Design review of a nanobody against a Streptomycetaceae phosphopantetheine binding protein

The starting design is a nanobody that sits against a mostly helical face of a phosphopantetheine binding protein from Streptomycetaceae, using its CDRs and part of its framework.

Target sequence: MRSDDFGALVAEQLAAMLDELGGPALSPAEILGDERTRNRDLTELGLGSLDWMRLAVRIGNETGLELPQSALVDQGSRTVAGWARALAAVAEPGAPAR

Starting nanobody: QVQLVESGGGLVQAGGSLRLSCAASGFIDTIQLMAWFRRAPGKEREFVAAIFDRDGSAFYTDSVKGRFTISRDHAKNTVSLQMNSLRPEDTAVYYCAALARDLGRSSGRLKEYWGQGTRVTVSA

Predicted structure:
Amino acid sequence: MRSDDFGALVAEQLAAMLDELGGPALSPAEILGDERTRNRDLTELGLGSLDWMRLAVRIGNETGLELPQSALVDQGSRTVAGWARALAAVAEPGAPAR
Amino acid sequence: QVQLVESGGGLVQAGGSLRLSCAASGFIDTIQLMAWFRRAPGKEREFVAAIFDRDGSAFYTDSVKGRFTISRDHAKNTVSLQMNSLRPEDTAVYYCAALARDLGRSSGRLKEYWGQGTRVTVSA
Repeated sequence: MRSDDFGALVAEQLAAMLDELGGPALSPAEILGDERTRNRDLTELGLGSLDWMRLAVRIGNETGLELPQSALVDQGSRTVAGWARALAAVAEPGAPAR
Repeated sequence: QVQLVESGGGLVQAGGSLRLSCAASGFIDTIQLMAWFRRAPGKEREFVAAIFDRDGSAFYTDSVKGRFTISRDHAKNTVSLQMNSLRPEDTAVYYCAALARDLGRSSGRLKEYWGQGTRVTVSA
């Protein structure tokens, strides 16, 4: 599965959560189409301390994949683009992620 | 619909150890993640450690890696945080949190639950 496909999935889940929280009205297309938005830490997009963990759990429920620890705790990687890359890496056949 | 109660806090000297426990009750089968957060005086609550229910994988904030261990005891319905090599900067109120499936109208939604907190003081 390609990184672009995971990018769309992460953006869809983020947009749904922001709508539920009453945060910024961002569509998946707006998220994916703006490099600044794709690369911002999720806490800067309106997600609180537990909200980005909630997003990670939802993505796990949707994909059956678990994000690696670095994607969850490294602020530079805790982004739409960063999570899309991490999911693509975990999904590759023969990937060493564990 | 999920209740969380922390215990195990107290006063300890730097270099010492404490084990925090969080008892979960209610609709505990809906829990998908449990976590520990902490709030030091004058600071915002920060993430410490979490454990996913699906595969038992755990992750930690950098400042506690190698010193703290989160674990789940399914028989007792508890999550624990073993805190070793404690430092004065670990002083905080520690909170247990859980993310659980919402059994209400939306099947994809997760609801968060928090305990009341347990105080940990690490003296120099």

Numbering is sequential along each chain and follows no antibody scheme. Binder Phe37, Leu99 and Trp114 cover target Leu50, while binder Leu33, Phe47, Ala50 and Phe59 surround target Met53. Binder Gln32, Phe52 and Leu110 meet target Val57. Around this hydrophobic patch lie the target's polar Asp51, Arg54, Arg58, Asn61 and Glu66. All structures and binding effects here are computed, not measured.

Each mutant is made from the parent, the best design so far, and its swaps carry forward only if it outranks that parent.

1. The E112V mutant is predicted to be a worse binder than the parent. In CDR3, Glu112 rests on target Leu50 and forms a salt bridge with target Arg54, despite lying near the target's acidic Asp51. Valine cannot make that bridge, a plausible cause, although the mutant has no reliable pose to confirm it.

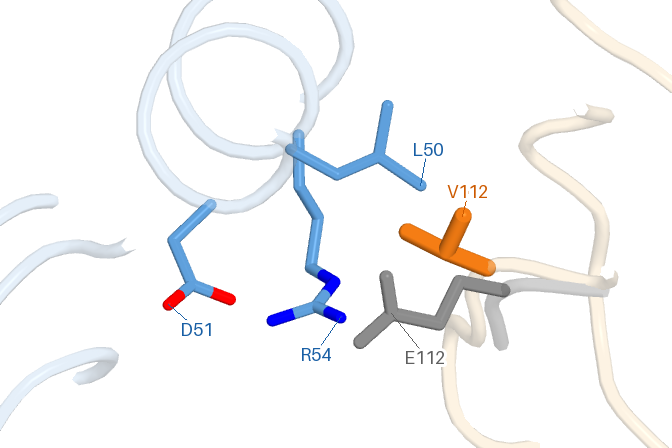
E112V laid onto the parent's pose, with the old side chain in gray, the new one in orange, and target Leu50, Asp51 and Arg54 in blue. Here and below, any dashes link polar atoms that lie close in one sampled model; the discussion ignores those that don't recur across predictions.

2. For L33P, predicted affinity declines. Leu33 in CDR1 lies against target Met53, and with proline the binder's placement becomes uncertain. Proline reaches less far and restricts the backbone, so it may cost both packing and loop shape.

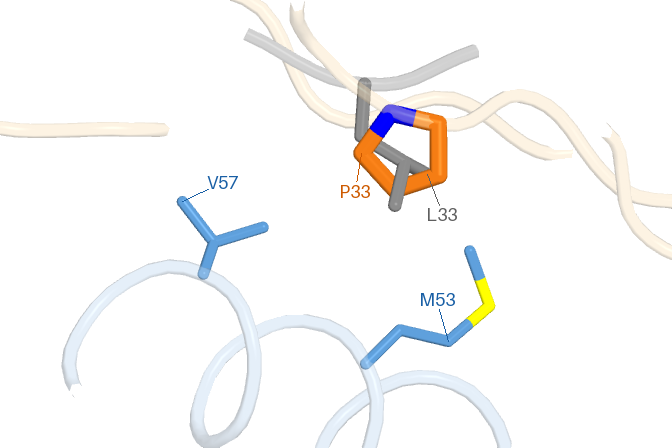
L33P with target Met53 and Val57.

3. Computed against the parent, R54Q is negative for binding. The binder's Arg54, in CDR2, forms a salt bridge with target Glu66, whereas glutamine only touches it. The positive charge probably helps in this parent by offsetting binder Asp55, which sits close to the same glutamate.

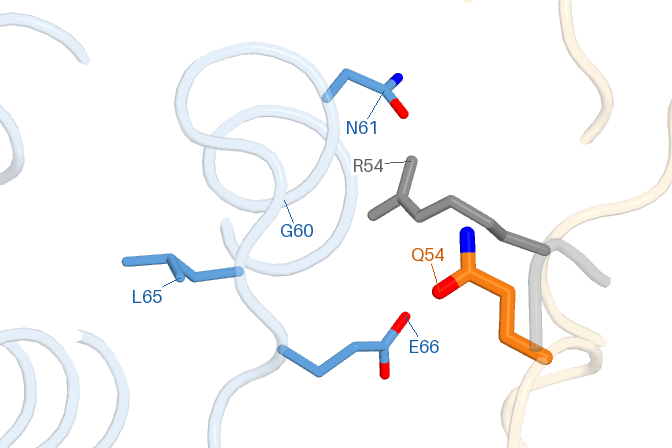
R54Q with target Asn61, Leu65 and Glu66.

4. The F52N mutant looks like a weaker binder in the prediction. The ring of CDR2 Phe52 leans on target Val57. The mutant has no dependable pose, but a small polar amide is likely a poor cover for that nonpolar side chain.

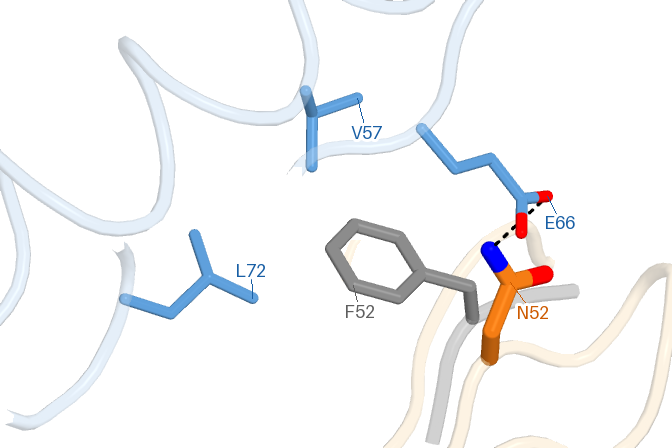
F52N with target Val57, Glu66 and Leu72.

5. For E112H, modelled affinity holds steady. Histidine keeps the contact with target Leu50, replaces the salt bridge to target Arg54 with a hydrogen bond, and removes the like charge near target Asp51. Elsewhere, binder Arg109 leaves target Arg58 and pairs with target Glu20. These gains and losses may cancel, and Glu112 stays.

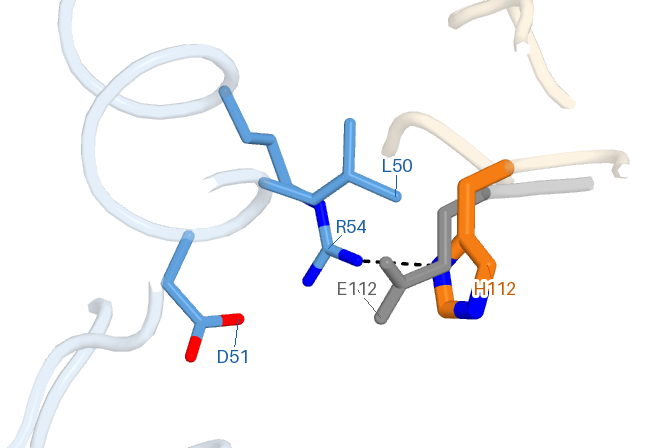
E112H with target Leu50, Asp51 and Arg54.

6. The computed outcome for E112D is flat against the parent. The shorter acid keeps the salt bridge to target Arg54, but no longer rests on target Leu50 or approaches target Asp51. Binder Arg101 also gains a hydrogen bond to target Asn61. Together with valine and histidine, this suggests that a polar link to target Arg54 matters more here than packing.

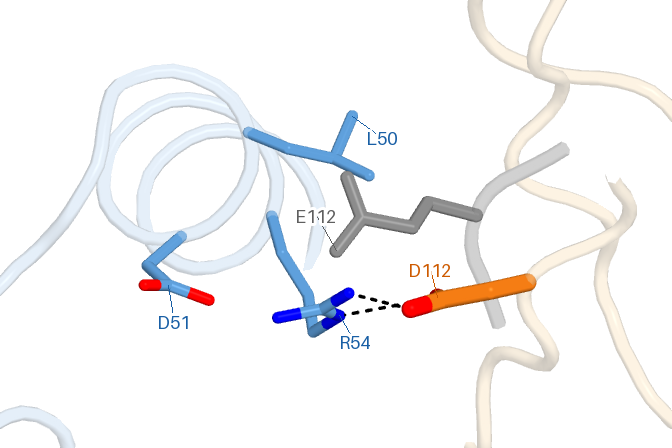
E112D with target Leu50, Asp51 and Arg54.

7. The mutant combining R54Y and A58L is expected to bind less well than the parent. Tyrosine removes the charge that pairs with target Glu66, and leucine adds bulk where binder Ala58 only grazes target Gln69. No trustworthy pose emerges, and neither swap can be blamed alone.

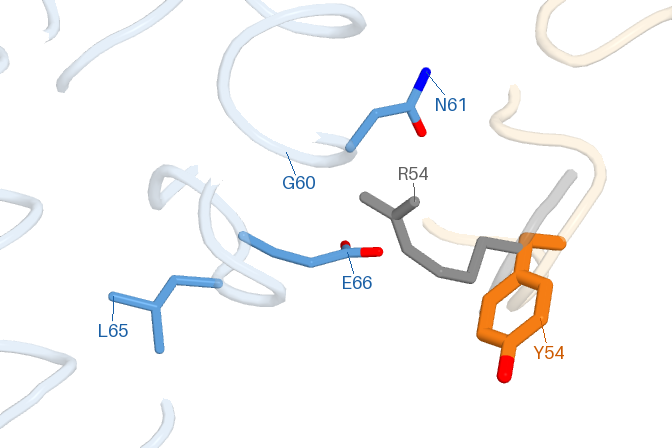
R54Y with target Asn61, Leu65 and Glu66.

8. For F52R with F59Y, predicted affinity falls. In the parent, Phe52 meets target Val57, and Phe59 nestles among target Trp52, Met53, Leu72 and Val73. Both swaps add polarity at hydrophobic contacts, which may explain the loss, but their effects are not separated and the mutant's placement is unresolved.

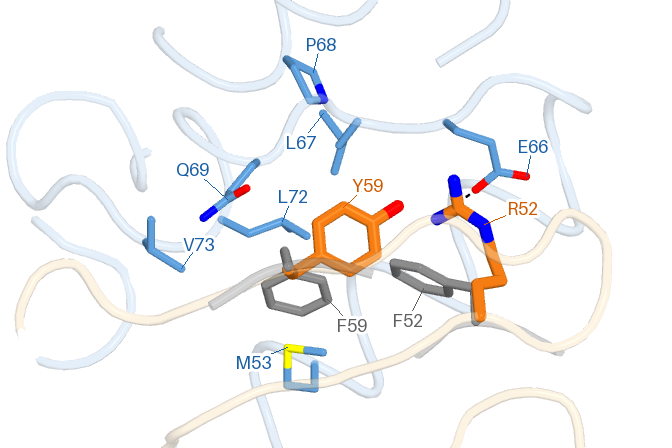
F52R and F59Y with target Met53, Glu66, Gln69, Leu72 and Val73.

9. Computed against the parent, A50K is strongly negative for binding. Ala50 in CDR2 fits against target Met53, which larger binder side chains also surround. The mutant's contacts cannot be assigned, but a long, charged lysine probably finds neither room nor a partner there.

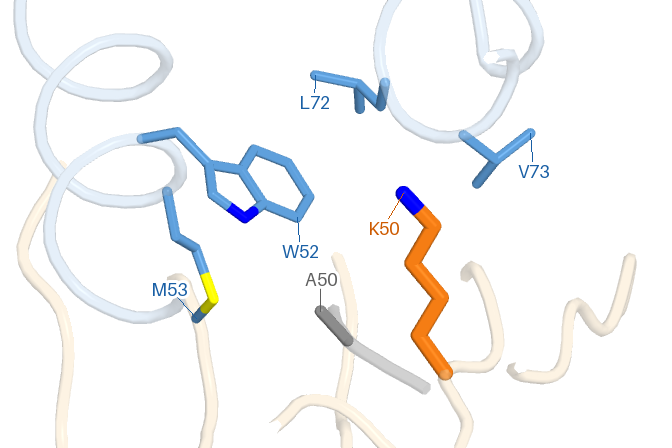
A50K with target Trp52, Met53, Leu72 and Val73.

10. The A58S mutant is predicted to be a better binder than the parent. Where alanine merely brushes target Gln69, this CDR2 residue now hydrogen bonds to it through the binder's backbone. Because the bond does not use the new hydroxyl, serine may act indirectly by adjusting the local conformation. A58S carries forward.

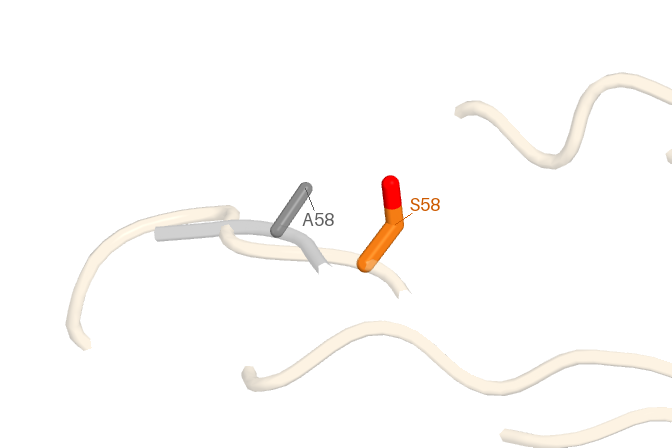
A58S, with no target residue near enough to be drawn.

11. For L99F, modelled affinity drops sharply. Leu99 in CDR3 sits against target Leu50 and Arg54, a helical turn apart. Phenylalanine is also hydrophobic, so its larger, rigid ring is the likely problem, though no reliable pose is available to show a clash.

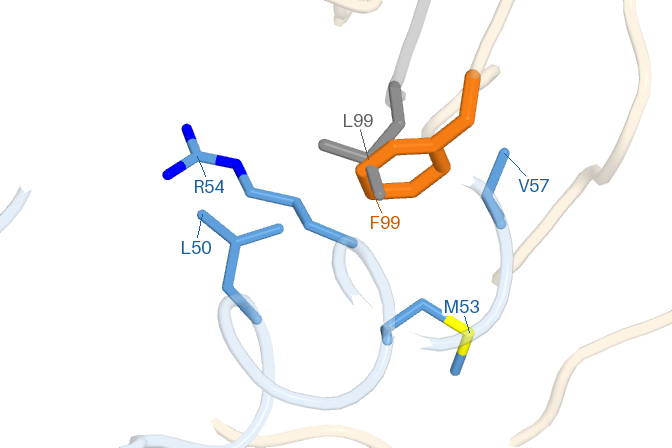
L99F with target Leu50, Met53, Arg54 and Val57.

12. The computed outcome for G108N with R109Y is positive for binding. Gly108 in CDR3 hardly reaches target Arg58, whereas asparagine lies against target Arg58 and Asn61 and hydrogen bonds to both. Binder Arg109 has no persistent contact in this parent, and tyrosine only skims target Glu20 and Arg58. The backbone of binder Leu110 also gains a hydrogen bond to target Arg54. The new contacts cluster at position 108, but neither swap is tested alone, and both carry forward.

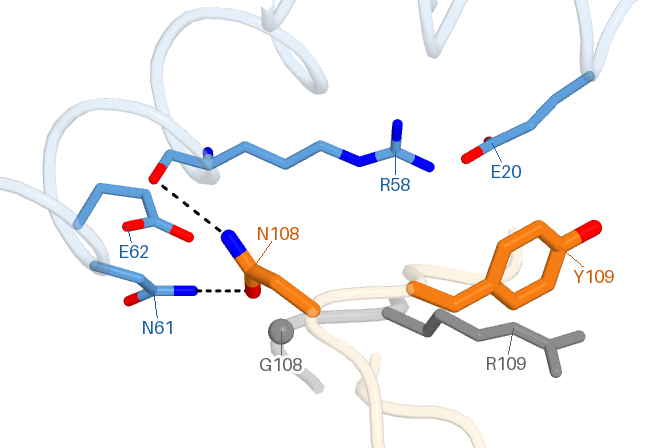
G108N and R109Y with target Glu20, Arg58, Asn61 and Glu62.

13. In the prediction, the Q32H mutant looks like a far worse binder than the parent. Gln32 in CDR1 touches target Val57 and hydrogen bonds to target Asn61. Histidine keeps the packing but loses the bond, suggesting that the flexible amide has a reach and geometry the ring cannot match.

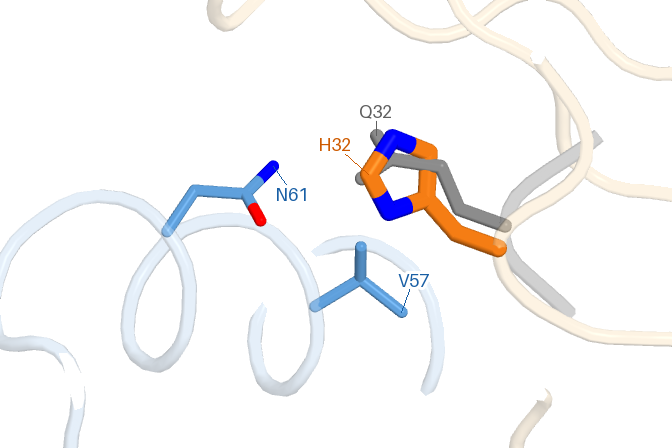
Q32H with target Val57 and Asn61.

14. For D55S, predicted affinity improves greatly. Asp55 in CDR2 holds a negative charge near target Glu66, and serine hydrogen bonds to that glutamate instead. Binder Ser57 now bonds to it too, binder Phe52 settles against it, and binder Ala50 regains contact with target Met53. The salt bridge from binder Arg54 is lost, so relieved repulsion and a closer fit apparently outweigh it. D55S carries forward.

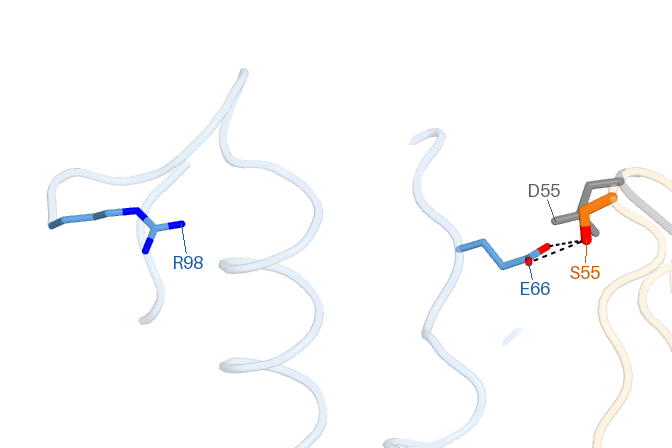
D55S with target Glu66 and Arg98.

15. Computed against the parent, F52Y is neutral for binding. Binder Phe52 now touches target Val57, Glu66 and Leu72, while tyrosine keeps only the Glu66 contact. The contacts do not explain why this costs so little, though the contrast with asparagine suggests that an aromatic ring is useful. Phe52 stays.

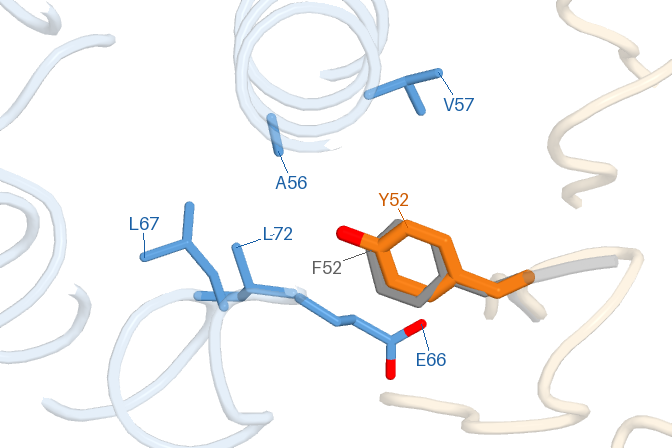
F52Y with target Val57, Glu66 and Leu72.

16. The mutant combining S55N and E112Y is expected to bind far less well than the parent. Binder Asn55 touches target Glu66 without serine's hydrogen bond, and binder Ser57 loses its bond as well. Binder Tyr112 rests on target Leu50 and bonds to its backbone, but has no link to target Arg54. Binder Phe37 and Ala50 lose contact with target Ser49 and Met53, respectively. Binder Arg54 regains its salt bridge and bonds to target Asn61, evidently without compensating. Either swap, or both, could be responsible.

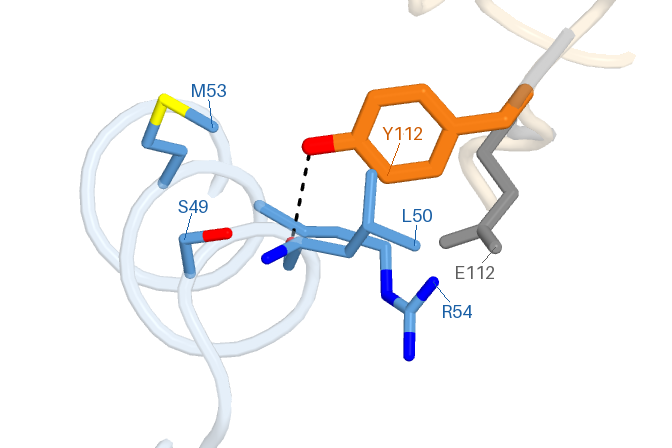
E112Y with target Ser49, Leu50, Met53 and Arg54.

17. For L99T, modelled affinity declines. Binder Leu99 spans target Leu50, Met53 and Arg54, but threonine reaches only the arginine. Binder Glu112 also loses its salt bridge, while binder Tyr109 gains contact with target Glu20. With both a larger and a smaller residue faring worse, leucine's size and shape seem well matched to this spot.

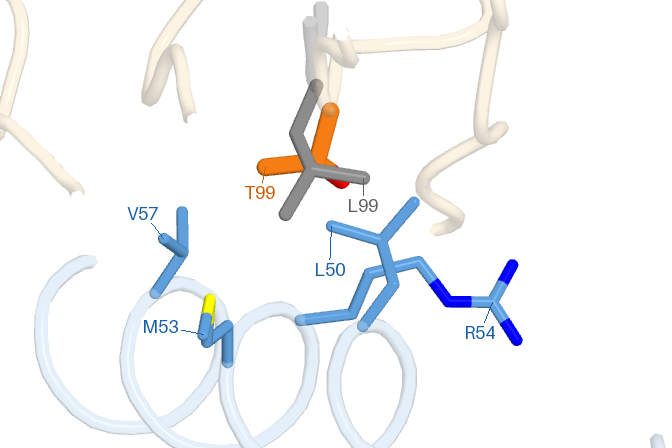
L99T with target Leu50, Met53, Arg54 and Val57.

18. The computed outcome for R101A is flat against the parent. Arg101 in CDR3 hydrogen bonds to target Asn61, and alanine makes no lasting contact. That bond appears to add little, perhaps because holding a long, flexible side chain in place offsets its benefit. Arg101 stays.

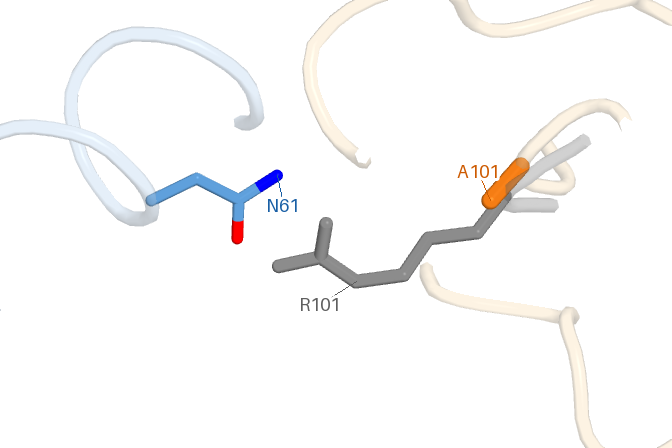
R101A with target Asn61.

The best design is mutant 14, which carries D55S, A58S, G108N and R109Y. It is predicted to bind far better than the start, and its interface is modelled with confidence.

Final nanobody: QVQLVESGGGLVQAGGSLRLSCAASGFIDTIQLMAWFRRAPGKEREFVAAIFDRSGSSFYTDSVKGRFTISRDHAKNTVSLQMNSLRPEDTAVYYCAALARDLGRSSNYLKEYWGQGTRVTVSA

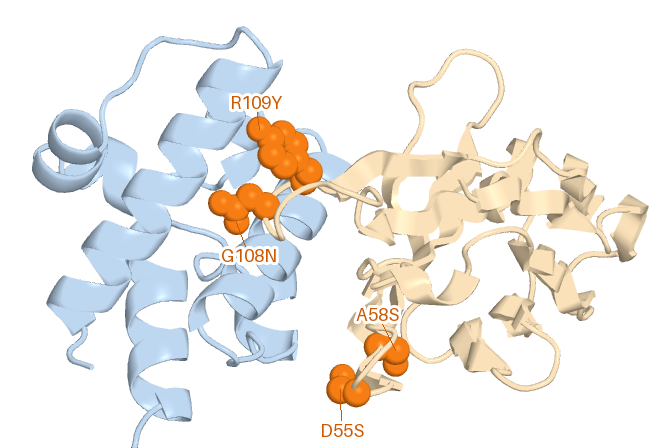
The final complex, with the target in pale blue, the binder in pale orange, and side chains that differ from the start as orange spheres.

The predictions favor a closely fitted hydrophobic cover over target Leu50, Met53 and Val57. On the binder, that means leucine at 33 and 99, a small residue at 50 and an aromatic ring at 52. Binder Phe37, Phe47, Phe59, Leu110 and Trp114 complete the cover, although none is tested alone.

At the rim, they favor polar partners: binder Gln32 for target Asn61, binder Ser55 for target Glu66, and an acid or histidine at binder 112 for target Arg54. They also favor binder Ser58 beside target Gln69, and the binder's Asn108 and Tyr109 together near target Arg58. The binder changes they disfavor are proline at 33, lysine at 50, histidine at 32, asparagine at 52, valine at 112 and a bulkier or shorter residue at 99. They also argue against an acid at 55 facing target Glu66, especially without the binder's Arg54 beside it.